# One Antibody, One Phage Tail Protein: A Workshop in Changing Side Chains

The target is a phage tail protein from the Klebsiella/Raoultella group, possibly one domain of it.

Target sequence: MSFTIKKKVTPIKVYHTLQGAAIAGDSEEISVVYEVTSILSLSDLVGVAEYTVTPEGAAMSGRGELPFVYSGTGNPLEEAEKELKEGLL

Starting antibody, heavy-chain and light-chain variable domains: VH: QVQLQQSGPGLVKPSQTLSLTCAISGDSIISSSRYWNWIRQSPSRGLEWLGRIHYRFSGQNDYALSVKSRITINPDTSKNQFSLQLNSVTPEDTAVYYCARSRRFGGSYFEIWGQGTLVTVSS VL: DIQMTQSPSSLSASVGDRVTITCRASQTIFDELAWYQQKPGKAPKLLIYAANELQSGVPSRFSGSGSGTDFTLTISSLQPEDFATYYCQQGDRGRTFGQGTKVEIK

This is the structural model for those sequences.
């Protein structure tokens, strides 16, 4: 399950062959895909979900962990996704 | 409409505990997508974030270092409220105190504020 | 802690003026910067978050720009209701506020 948010971001260009020198890029509006990928733990209606954050065109996704409250019924991935989306808005 | 309504005494003696309550309407303290914050404002120090809570989860940096040894913030889920307790107050704790809601993710931005409560610490 | 310094401390302006307020962080905060408006006796009101995102219900004459350490709030055409004190706030580490910029009628 995934969702997309448009965000204004200011990227940094990193030149690894120049000892990591960096230049701020121009501000841009991009689509960012969030996806809850797995449930790492679930006990006593408290879960920890793993999710990815993928800006459009990214070579690698960011990763995070989300403690969330599970209702006790239904798909915990869907409930974790809802909490992630609501927590960003 | 989400609203935050503050209550508590406006006068506290030095060395005592400052206690305030923030009542939530139009939202729930048990919302897992929000943090509930306390912020204060004084002429000498300006605006200062004091701390936050989530009703279920705690984090390492939930209290400002300047008050960490003296502050407690608690939820009251039965009354849909949260509280501030600040121990061992001095006149430097005189300020207008605000409660505020913030998002759980995407940065700490205080989107909804209570009306403010002036607390004077004086003999 | 990250120090937030606003400039100017106060300014006088007329209705219709373009007003610019700056905020500088002592170290990079990327885009984690908010702007607030506060009128006397009232709580602050969030105007801008994430450096350039307009909060819902805020008029479009308000805009934010900048990243890293230097940020700007712009009011494109000052209105009578915009005379207030404006605060920046970093949300990256420590949630520190600037000292405020008072915008007064000329």
């Amino acid at each position: 399950m995934s969702f997309t948010i448009k965000k204004k971001v200011t990227p940094i260009k990193v030149y690894h062959t120049l000892q990591g020198a960096a230049i701020a890029g121009d501000s841009e509006e991009i689509s960012v895909v969030y996806e809850v990928t797995s449930i790492l733990s679930l006990s006593d209606l408290v879960g920890v979900a793993e999710y990815t954050v993928t800006p459009e065109g990214a070579a690698m996704s960011g990763r995070g962990e989300l403690p969330f409250v599970y209702s006790g019924t239904g798909n915990p991935l869907e409930e974790a996704e809802k909490e992630l989306k609501e927590g960003l808005l | 409409q989400v609203q935050l309504q503050q209550s508590g005494p406006g006068l506290v003696k030095p060395s005592q505990t400052l206690s305030l309550t923030c009542a939530i309407s139009g939202d729930s303290i048990i919302s897992s997508s929000r943090y509930w914050n306390w912020i204060r404002q004084s002429p000498s120090r300006g605006l200062e974030w004091l701390g936050r809570i989530h009703y279920r989860f705690s984090g390492q940096n939930d209290y400002a270092l300047s008050v960490k040894s003296r502050i407690t913030i608690n939820p009251d889920t039965s009354k849909n409220q949260f509280s501030l307790q600040l121990n061992s107050v001095t006149p430097e704790d005189t300020a207008v105190y605000y409660c505020a809601r913030s998002r759980r993710f995407g940065g700490s931005y205080f989107e909804i504020w209570g009306q403010g409560t002036l607390v004077t610490v004086s003999s | 802690d990250i120090q937030m310094t606003q400039s100017p401390s106060s300014l006088s302006a007329s209705v219709g003026d373009r007003v610019t307020i700056t905020c500088r962080a002592s170290q990079t905060i990327f885009d984690e910067l908010a702007w607030y408006q506060q009128k006397p006796g009232k709580a602050p009101k969030l105007l801008i978050y994430a450096a350039n995102e307009l909060q819902s219900g805020v008029p479009s004459r308000f805009s934010g720009s900048g990243s890293g350490t230097d940020f700007t709030l712009t009011i494109s055409s000052l209105q009578p209701e915009d005379f207030a004190t404006y605060y920046c706030q970093q949300g990256d580490r420590g949630r520190t506020f600037g000292q405020g910029t008072k915008v007064e009628i000329k």

Every structure and every binding outcome below is computed, not measured. Residues are numbered sequentially along each chain.

## 1. Heavy-chain Ser32 to Phe and Arg103 to Leu

Where does the variant with heavy-chain Ser32 to Phe and Arg103 to Leu stand relative to the parent, here the starting design?

Prediction: Behind the parent, which stays in place. The mutations put a bulky aromatic in CDR-H1 and remove a positive charge from CDR-H3. Neither design has a reliable modelled pose, so contacts cannot explain the drop.

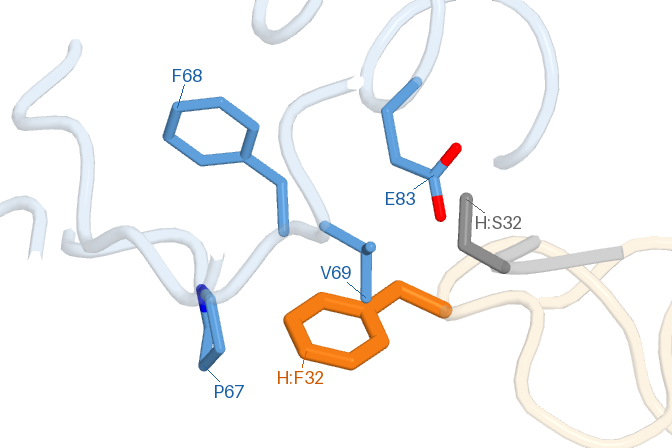
Heavy-chain Ser32 to Phe, with the old side chain in gray, the new one in orange and target residues Pro67, Phe68, Val69 and Glu83 in blue. Here and below, any dashes link polar atoms that lie close in one sampled model; the description keeps to bonds found in a majority of the models.

## 2. Heavy-chain Arg103 to Lys

Does binding survive heavy-chain Arg103 to Lys intact?

Prediction: No, it weakens, and the starting design remains the parent. This CDR-H3 mutation keeps the positive charge but swaps arginine's broad, flat end for a slimmer amine. With no dependable pose before or after, the cause stays open.

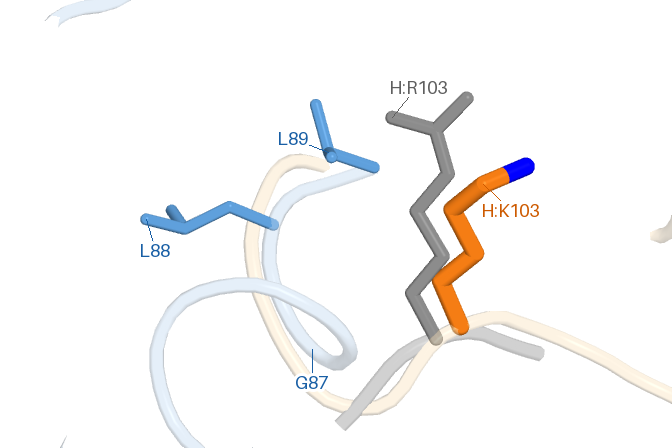
Heavy-chain Arg103 to Lys, shown with target residues Gly87, Leu88 and Leu89.

## 3. Heavy-chain Ser33 to Gly and Arg56 to Gln

In which direction do heavy-chain Ser33 to Gly and Arg56 to Gln push binding?

Prediction: Downward, so the parent is unchanged. Ser33, in CDR-H1, loses its small polar side chain; Arg56, in CDR-H2, loses its charge but stays polar. The models place neither version with confidence, and the pair cannot be separated.

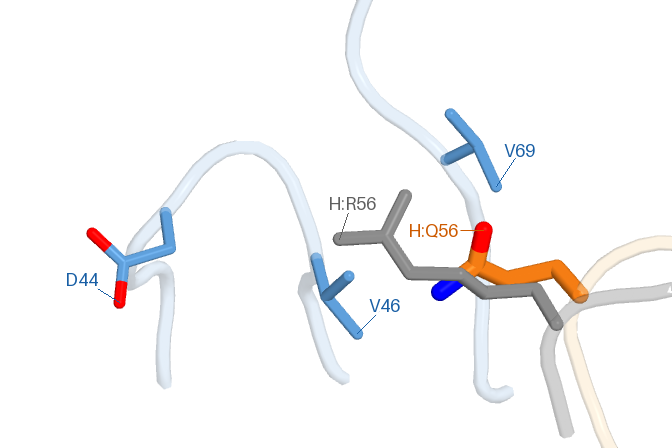
Heavy-chain Arg56 to Gln, shown with target residues Asp44, Val46 and Val69.

## 4. Heavy-chain Ser33 to Tyr and Arg103 to Trp

Does the variant with heavy-chain Ser33 to Tyr and Arg103 to Trp gain or lose affinity compared with the parent?

Prediction: It loses affinity, and the starting design is kept. Both mutations add large aromatic rings, one in CDR-H1 and one in CDR-H3, and the second also removes a charge. No trustworthy contacts exist for either design, so crowding is possible but unproven.

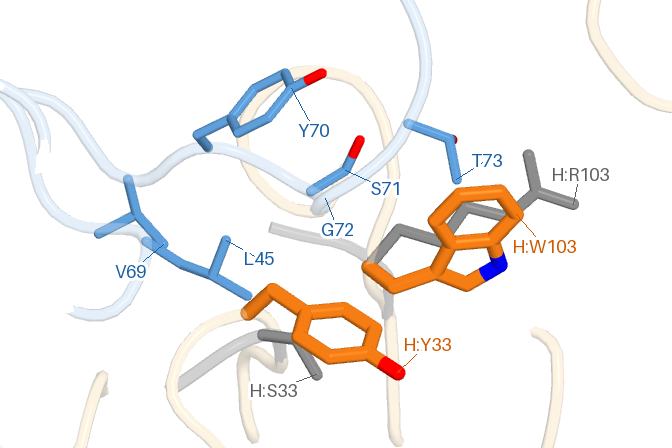
Heavy-chain Ser33 to Tyr and Arg103 to Trp, with the old binder laid onto the new pose, near target residues Leu45, Val69, Tyr70, Ser71, Gly72 and Thr73.

## 5. Heavy-chain Tyr55 to Asp and Phe57 to Leu

Does the version with heavy-chain Tyr55 to Asp and Phe57 to Leu have improved binding compared with the parent?

Prediction: No, binding declines, and the parent stands. Both residues sit in CDR-H2. One mutation trades an aromatic ring for a negative charge; the other trades a ring for a smaller greasy side chain. Without a firm pose on either side, the blame cannot be assigned.

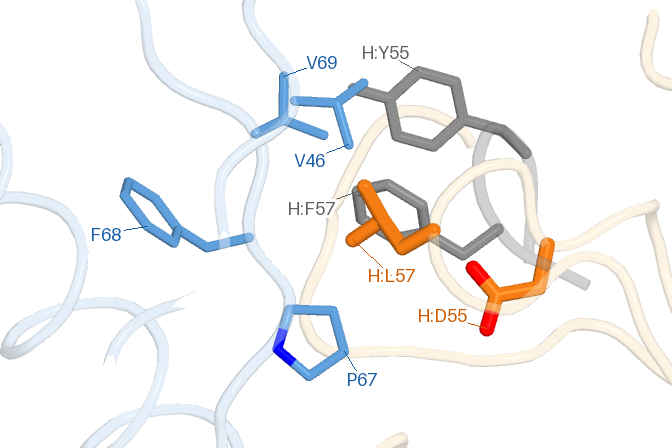
Heavy-chain Tyr55 to Asp and Phe57 to Leu, shown with target residues Val46, Pro67, Phe68 and Val69.

## 6. Heavy-chain Arg56 to Ile

Where does the heavy-chain Arg56 to Ile variant stand relative to the parent?

Prediction: Behind it, so the starting design carries on. This lone CDR-H2 mutation replaces a long, charged side chain with a compact, greasy one. The result therefore belongs to position 56, though the uncertain poses do not show which lost property matters.

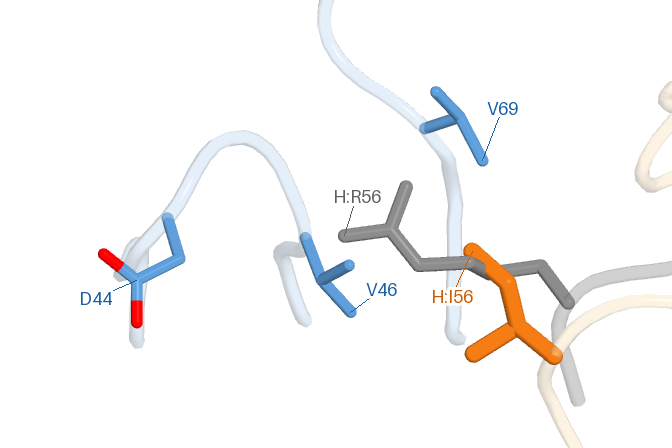
Heavy-chain Arg56 to Ile, shown with target residues Asp44, Val46 and Val69.

## 7. Heavy-chain Ser33 to Asp and light-chain Asp31 to Trp

Does binding survive heavy-chain Ser33 to Asp and light-chain Asp31 to Trp intact?

Prediction: No, it weakens, and the parent is retained. A negative charge appears in CDR-H1 while another disappears from CDR-L1, replaced by a large aromatic. The two effects are entangled, and neither design has a settled pose.

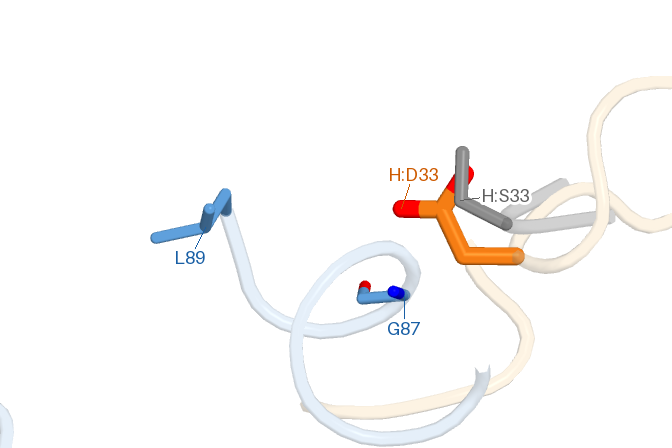
Heavy-chain Ser33 to Asp, with the old binder laid onto the new pose, near target residues Gly87 and Leu89.

## 8. Heavy-chain Tyr55 to Asp and Arg103 to Lys

In which direction do heavy-chain Tyr55 to Asp and Arg103 to Lys push binding?

Prediction: Downward, with the parent unchanged. Arg103 to Lys is already predicted to weaken this same parent when made alone, so Tyr55 to Asp need not be at fault. Contacts are again too uncertain to help.

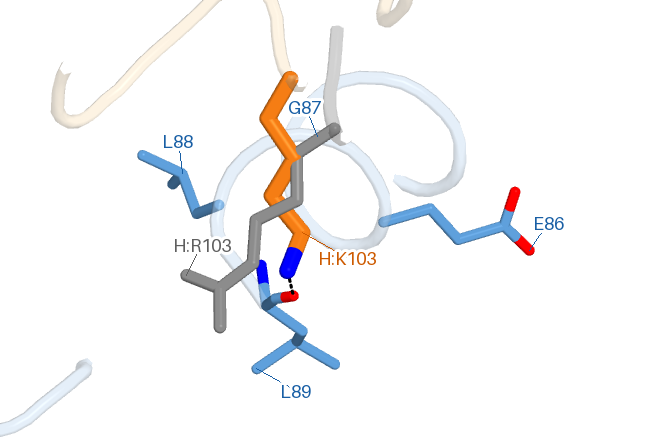
Heavy-chain Arg103 to Lys, shown with target residues Glu86, Gly87, Leu88 and Leu89.

## 9. Heavy-chain Ser33 to Tyr and Phe57 to Met

Does the variant with heavy-chain Ser33 to Tyr and Phe57 to Met gain or lose affinity compared with the parent?

Prediction: It loses affinity, and the starting design stays. CDR-H1 gains a bulky ring while CDR-H2 gives one up for a flexible, greasy chain. The models offer no secure contacts with which to divide the loss.

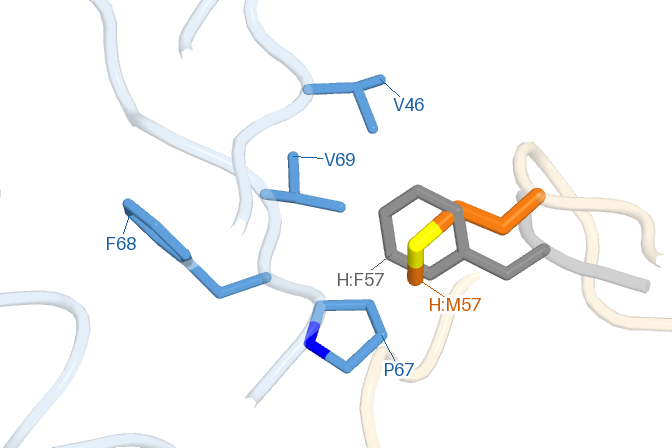
Heavy-chain Phe57 to Met, shown with target residues Val46, Pro67, Phe68 and Val69.

## 10. Heavy-chain Phe57 to Tyr and Arg104 to Lys

Does the version with heavy-chain Phe57 to Tyr and Arg104 to Lys have improved binding compared with the parent?

Prediction: No, binding declines, and the parent holds. Both mutations look conservative: Tyr57 in CDR-H2 keeps the ring but adds a hydroxyl, and Lys104 in CDR-H3 keeps the charge. Neither pose is solid enough to say which change costs more.

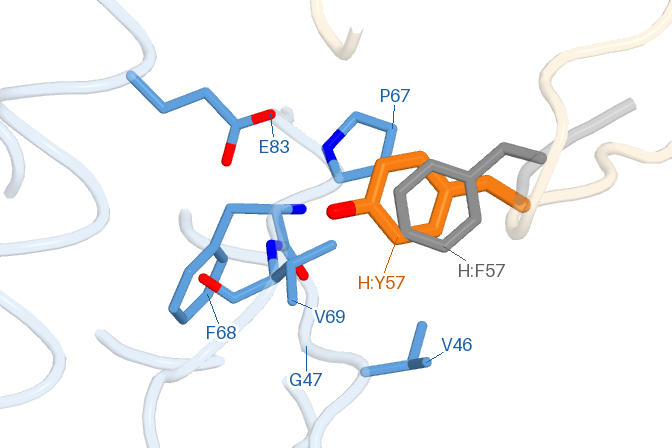
Heavy-chain Phe57 to Tyr, shown with target residues Val46, Gly47, Pro67, Phe68, Val69 and Glu83.

## 11. Light-chain Glu53 to Asn

Where does the light-chain Glu53 to Asn variant stand relative to the parent?

Prediction: Ahead of it, so this variant becomes the new parent. The mutation in CDR-L2 replaces an acid with a neutral amide. The old contacts are unknown, but Asn53 is now modelled hydrogen-bonding to the backbone of the target's Lys8 and resting against that residue. A likely inference is that a neutral, polar side chain suits this spot.

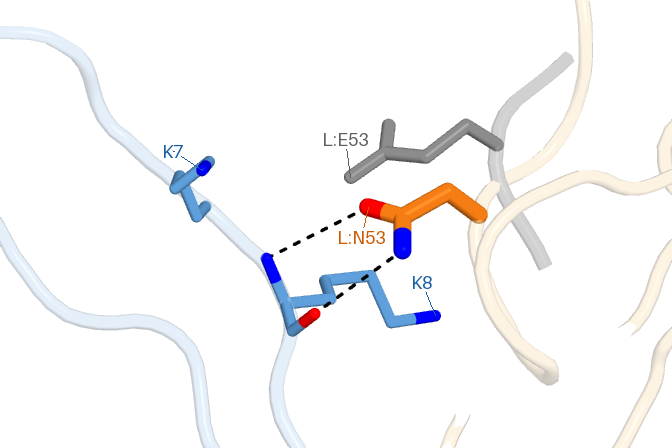
Light-chain Glu53 to Asn, shown with target residues Lys7 and Lys8.

## 12. Heavy-chain Phe57 to Tyr and Arg103 to Ser

Does binding survive heavy-chain Phe57 to Tyr and Arg103 to Ser intact?

Prediction: No, it weakens greatly, and the Asn53 design remains the parent. In that parent, Phe57 packs against the target's Val46, Pro67, Phe68 and Val69, while Arg103 lies against Leu89. The variant has no reliable pose. Tyrosine's added polarity may suit the greasy patch poorly, but Arg103 to Ser could equally contribute.

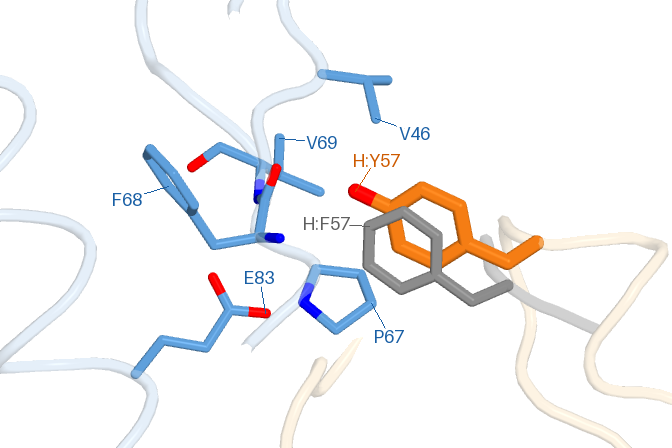
Heavy-chain Phe57 to Tyr, with the variant laid onto the earlier design's pose, near target residues Val46, Pro67, Phe68, Val69 and Glu83.

## 13. Heavy-chain Arg104 to Lys

In which direction does heavy-chain Arg104 to Lys push binding?

Prediction: Sharply downward, so the parent is unchanged. Arg104 forms a salt bridge with the target's Glu83, its side chain hydrogen-bonds to the backbone of Pro67, and its own backbone pairs with that of Gly87. With Lys104, the confident pose disappears. Since lysine keeps the charge, the inference is that charge alone is not enough here.

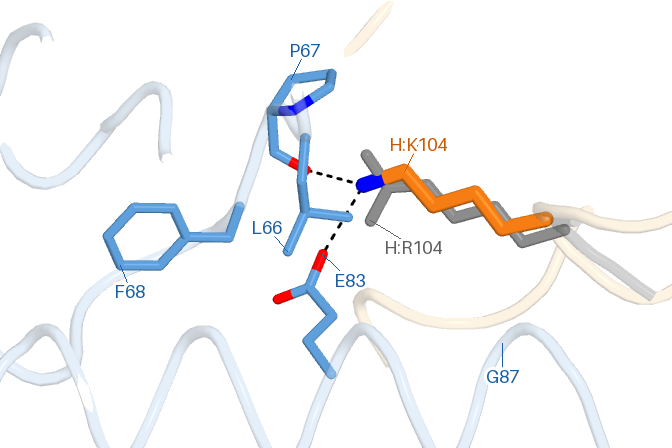
Heavy-chain Arg104 to Lys, shown with target residues Leu66, Pro67, Phe68, Glu83 and Gly87.

## 14. Heavy-chain Ser33 to Gly and Phe105 to Leu

Does the variant with heavy-chain Ser33 to Gly and Phe105 to Leu gain or lose affinity compared with the parent?

Prediction: It gains a great deal of affinity and becomes the new parent. Ser33 packs on the target's Glu86; Gly33 makes only slight contact with Glu86 and Gly87. In CDR-H3, Leu105 keeps every contact of Phe105: Leu66, Leu84, Gly87 and Leu88, plus a backbone hydrogen bond with Gly87. Elsewhere, heavy-chain Ser32 shifts its hydrogen bond from Glu83 to Glu86, and light-chain Asp31 gains one to the backbone of Thr10. These shifts may help, but the mutations' shares cannot be separated.

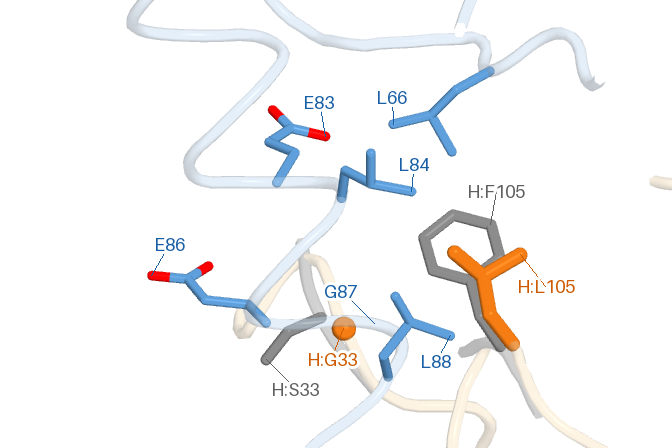
Heavy-chain Ser33 to Gly and Phe105 to Leu, shown with target residues Leu66, Glu83, Leu84, Glu86, Gly87 and Leu88.

## 15. Heavy-chain Arg103 to Lys and light-chain Asn52 to Ser

Does the version with heavy-chain Arg103 to Lys and light-chain Asn52 to Ser have improved binding compared with the parent?

Prediction: Yes, binding improves, and this variant becomes the parent. Arg103 loses a hydrogen bond to the backbone of the target's Leu88, though Lys103 still packs on Leu88 and Leu89. In CDR-L2, Ser52 keeps its backbone hydrogen bond to Lys8 but gives up Asn52's bonds to Thr10 and Ser27. Heavy-chain Arg34 gains a hydrogen bond to the backbone of Leu89. On balance, the contacts do not clearly explain the gain.

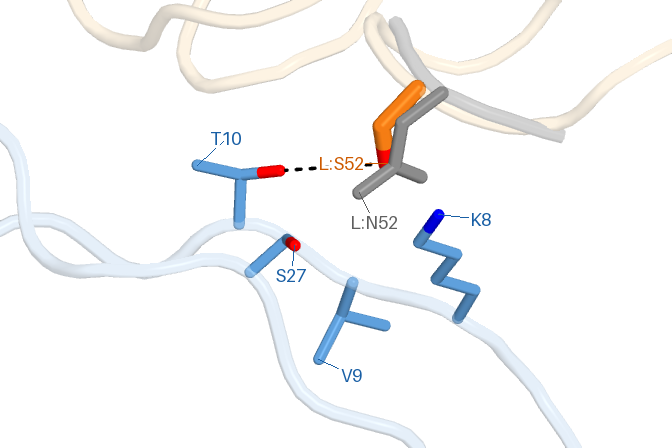
Light-chain Asn52 to Ser, shown with target residues Lys8, Val9, Thr10 and Ser27.

## 16. Light-chain Glu32 to Asp and Ala50 to Asp

Where does the variant with light-chain Glu32 to Asp and Ala50 to Asp stand relative to the parent?

Prediction: Level with it, so the parent is not replaced. Position 32, in CDR-L1, has no steady target contact with either acid. In CDR-L2, Ala50 just grazes the target's Lys8, and Asp50 just grazes Lys7 and Lys8. An acid near two lysines sounds attractive, but no salt bridge is modelled, which fits the flat result.

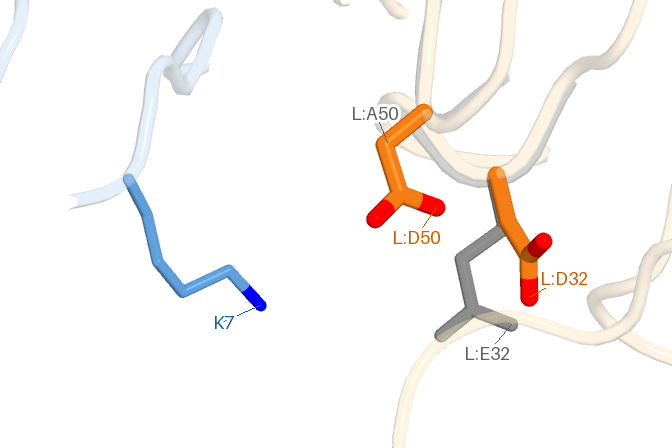
Light-chain Glu32 to Asp and Ala50 to Asp, shown with target residue Lys7.

## 17. Heavy-chain Phe57 to Asp and Lys103 to Leu

Does binding survive heavy-chain Phe57 to Asp and Lys103 to Leu intact?

Prediction: No, it weakens greatly, and the parent stays. Phe57's packing on Val46, Pro67, Phe68 and Val69 shrinks to a faint touch on Pro67, and position 103 loosens its hold on Leu88 and Leu89. Heavy-chain Arg56 gains a salt bridge with Glu83, while light-chain Ser52 loses its backbone bond to Lys8. A charged side chain probably fits poorly against the greasy patch, although the paired mutation clouds the verdict.

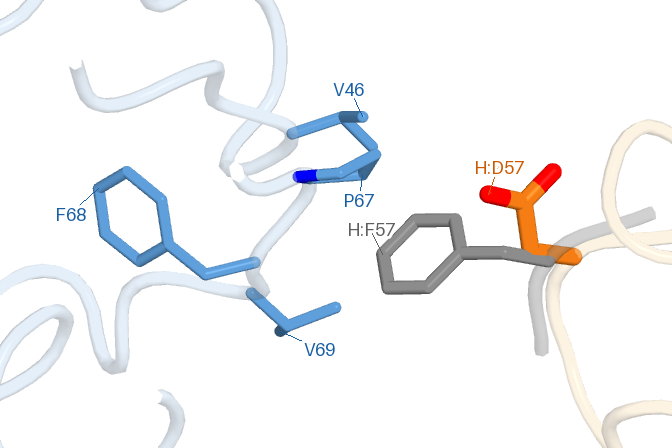
Heavy-chain Phe57 to Asp, shown with target residues Val46, Pro67, Phe68 and Val69.

## The design that leads

The overall best is variant 15, predicted to bind far better than the starting antibody. It carries heavy-chain Gly33, Lys103 and Leu105, and light-chain Ser52 and Asn53.

Final antibody, heavy-chain and light-chain variable domains: VH: QVQLQQSGPGLVKPSQTLSLTCAISGDSIISSGRYWNWIRQSPSRGLEWLGRIHYRFSGQNDYALSVKSRITINPDTSKNQFSLQLNSVTPEDTAVYYCARSKRLGGSYFEIWGQGTLVTVSS VL: DIQMTQSPSSLSASVGDRVTITCRASQTIFDELAWYQQKPGKAPKLLIYAASNLQSGVPSRFSGSGSGTDFTLTISSLQPEDFATYYCQQGDRGRTFGQGTKVEIK

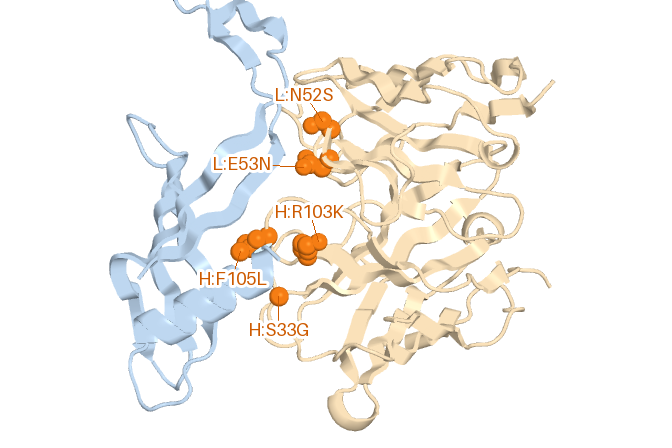
The whole final complex, with the target in pale blue, the binder in pale orange and the side chains that differ from the start as orange spheres.

## What this target wants from a binder

The predictions favor a large, greasy aromatic at heavy-chain position 57, against the target's Val46, Pro67, Phe68 and Val69. Leu, Met, Tyr and Asp all fare worse there, though always alongside another mutation. They favor arginine at heavy-chain 104, facing Glu83 and Pro67; lysine alone is costly.

Heavy-chain 105 suits a greasy side chain beside Leu66, Gly87 and Leu88, and leucine is at least tolerated. Position 103 depends on context: lysine weakens the starting design but belongs to the later improved pair. Heavy-chain 33 is similar, since glycine appears in both a losing and a winning pair. Isoleucine at heavy-chain 56 is best avoided.

On the light chain, a neutral, polar Asn53 is favored beside Lys8, and a small Ser52 is compatible with the best design. Asp31 is worth keeping for its hydrogen bond to the backbone of Thr10, though its one replacement, Trp, is tested only in a pair. Extra acids near Lys7 and Lys8 bring no predicted gain.

The broader lesson is to protect the greasy contact at 57 and the arginine at 104 first, and to test paired mutations singly before crediting either.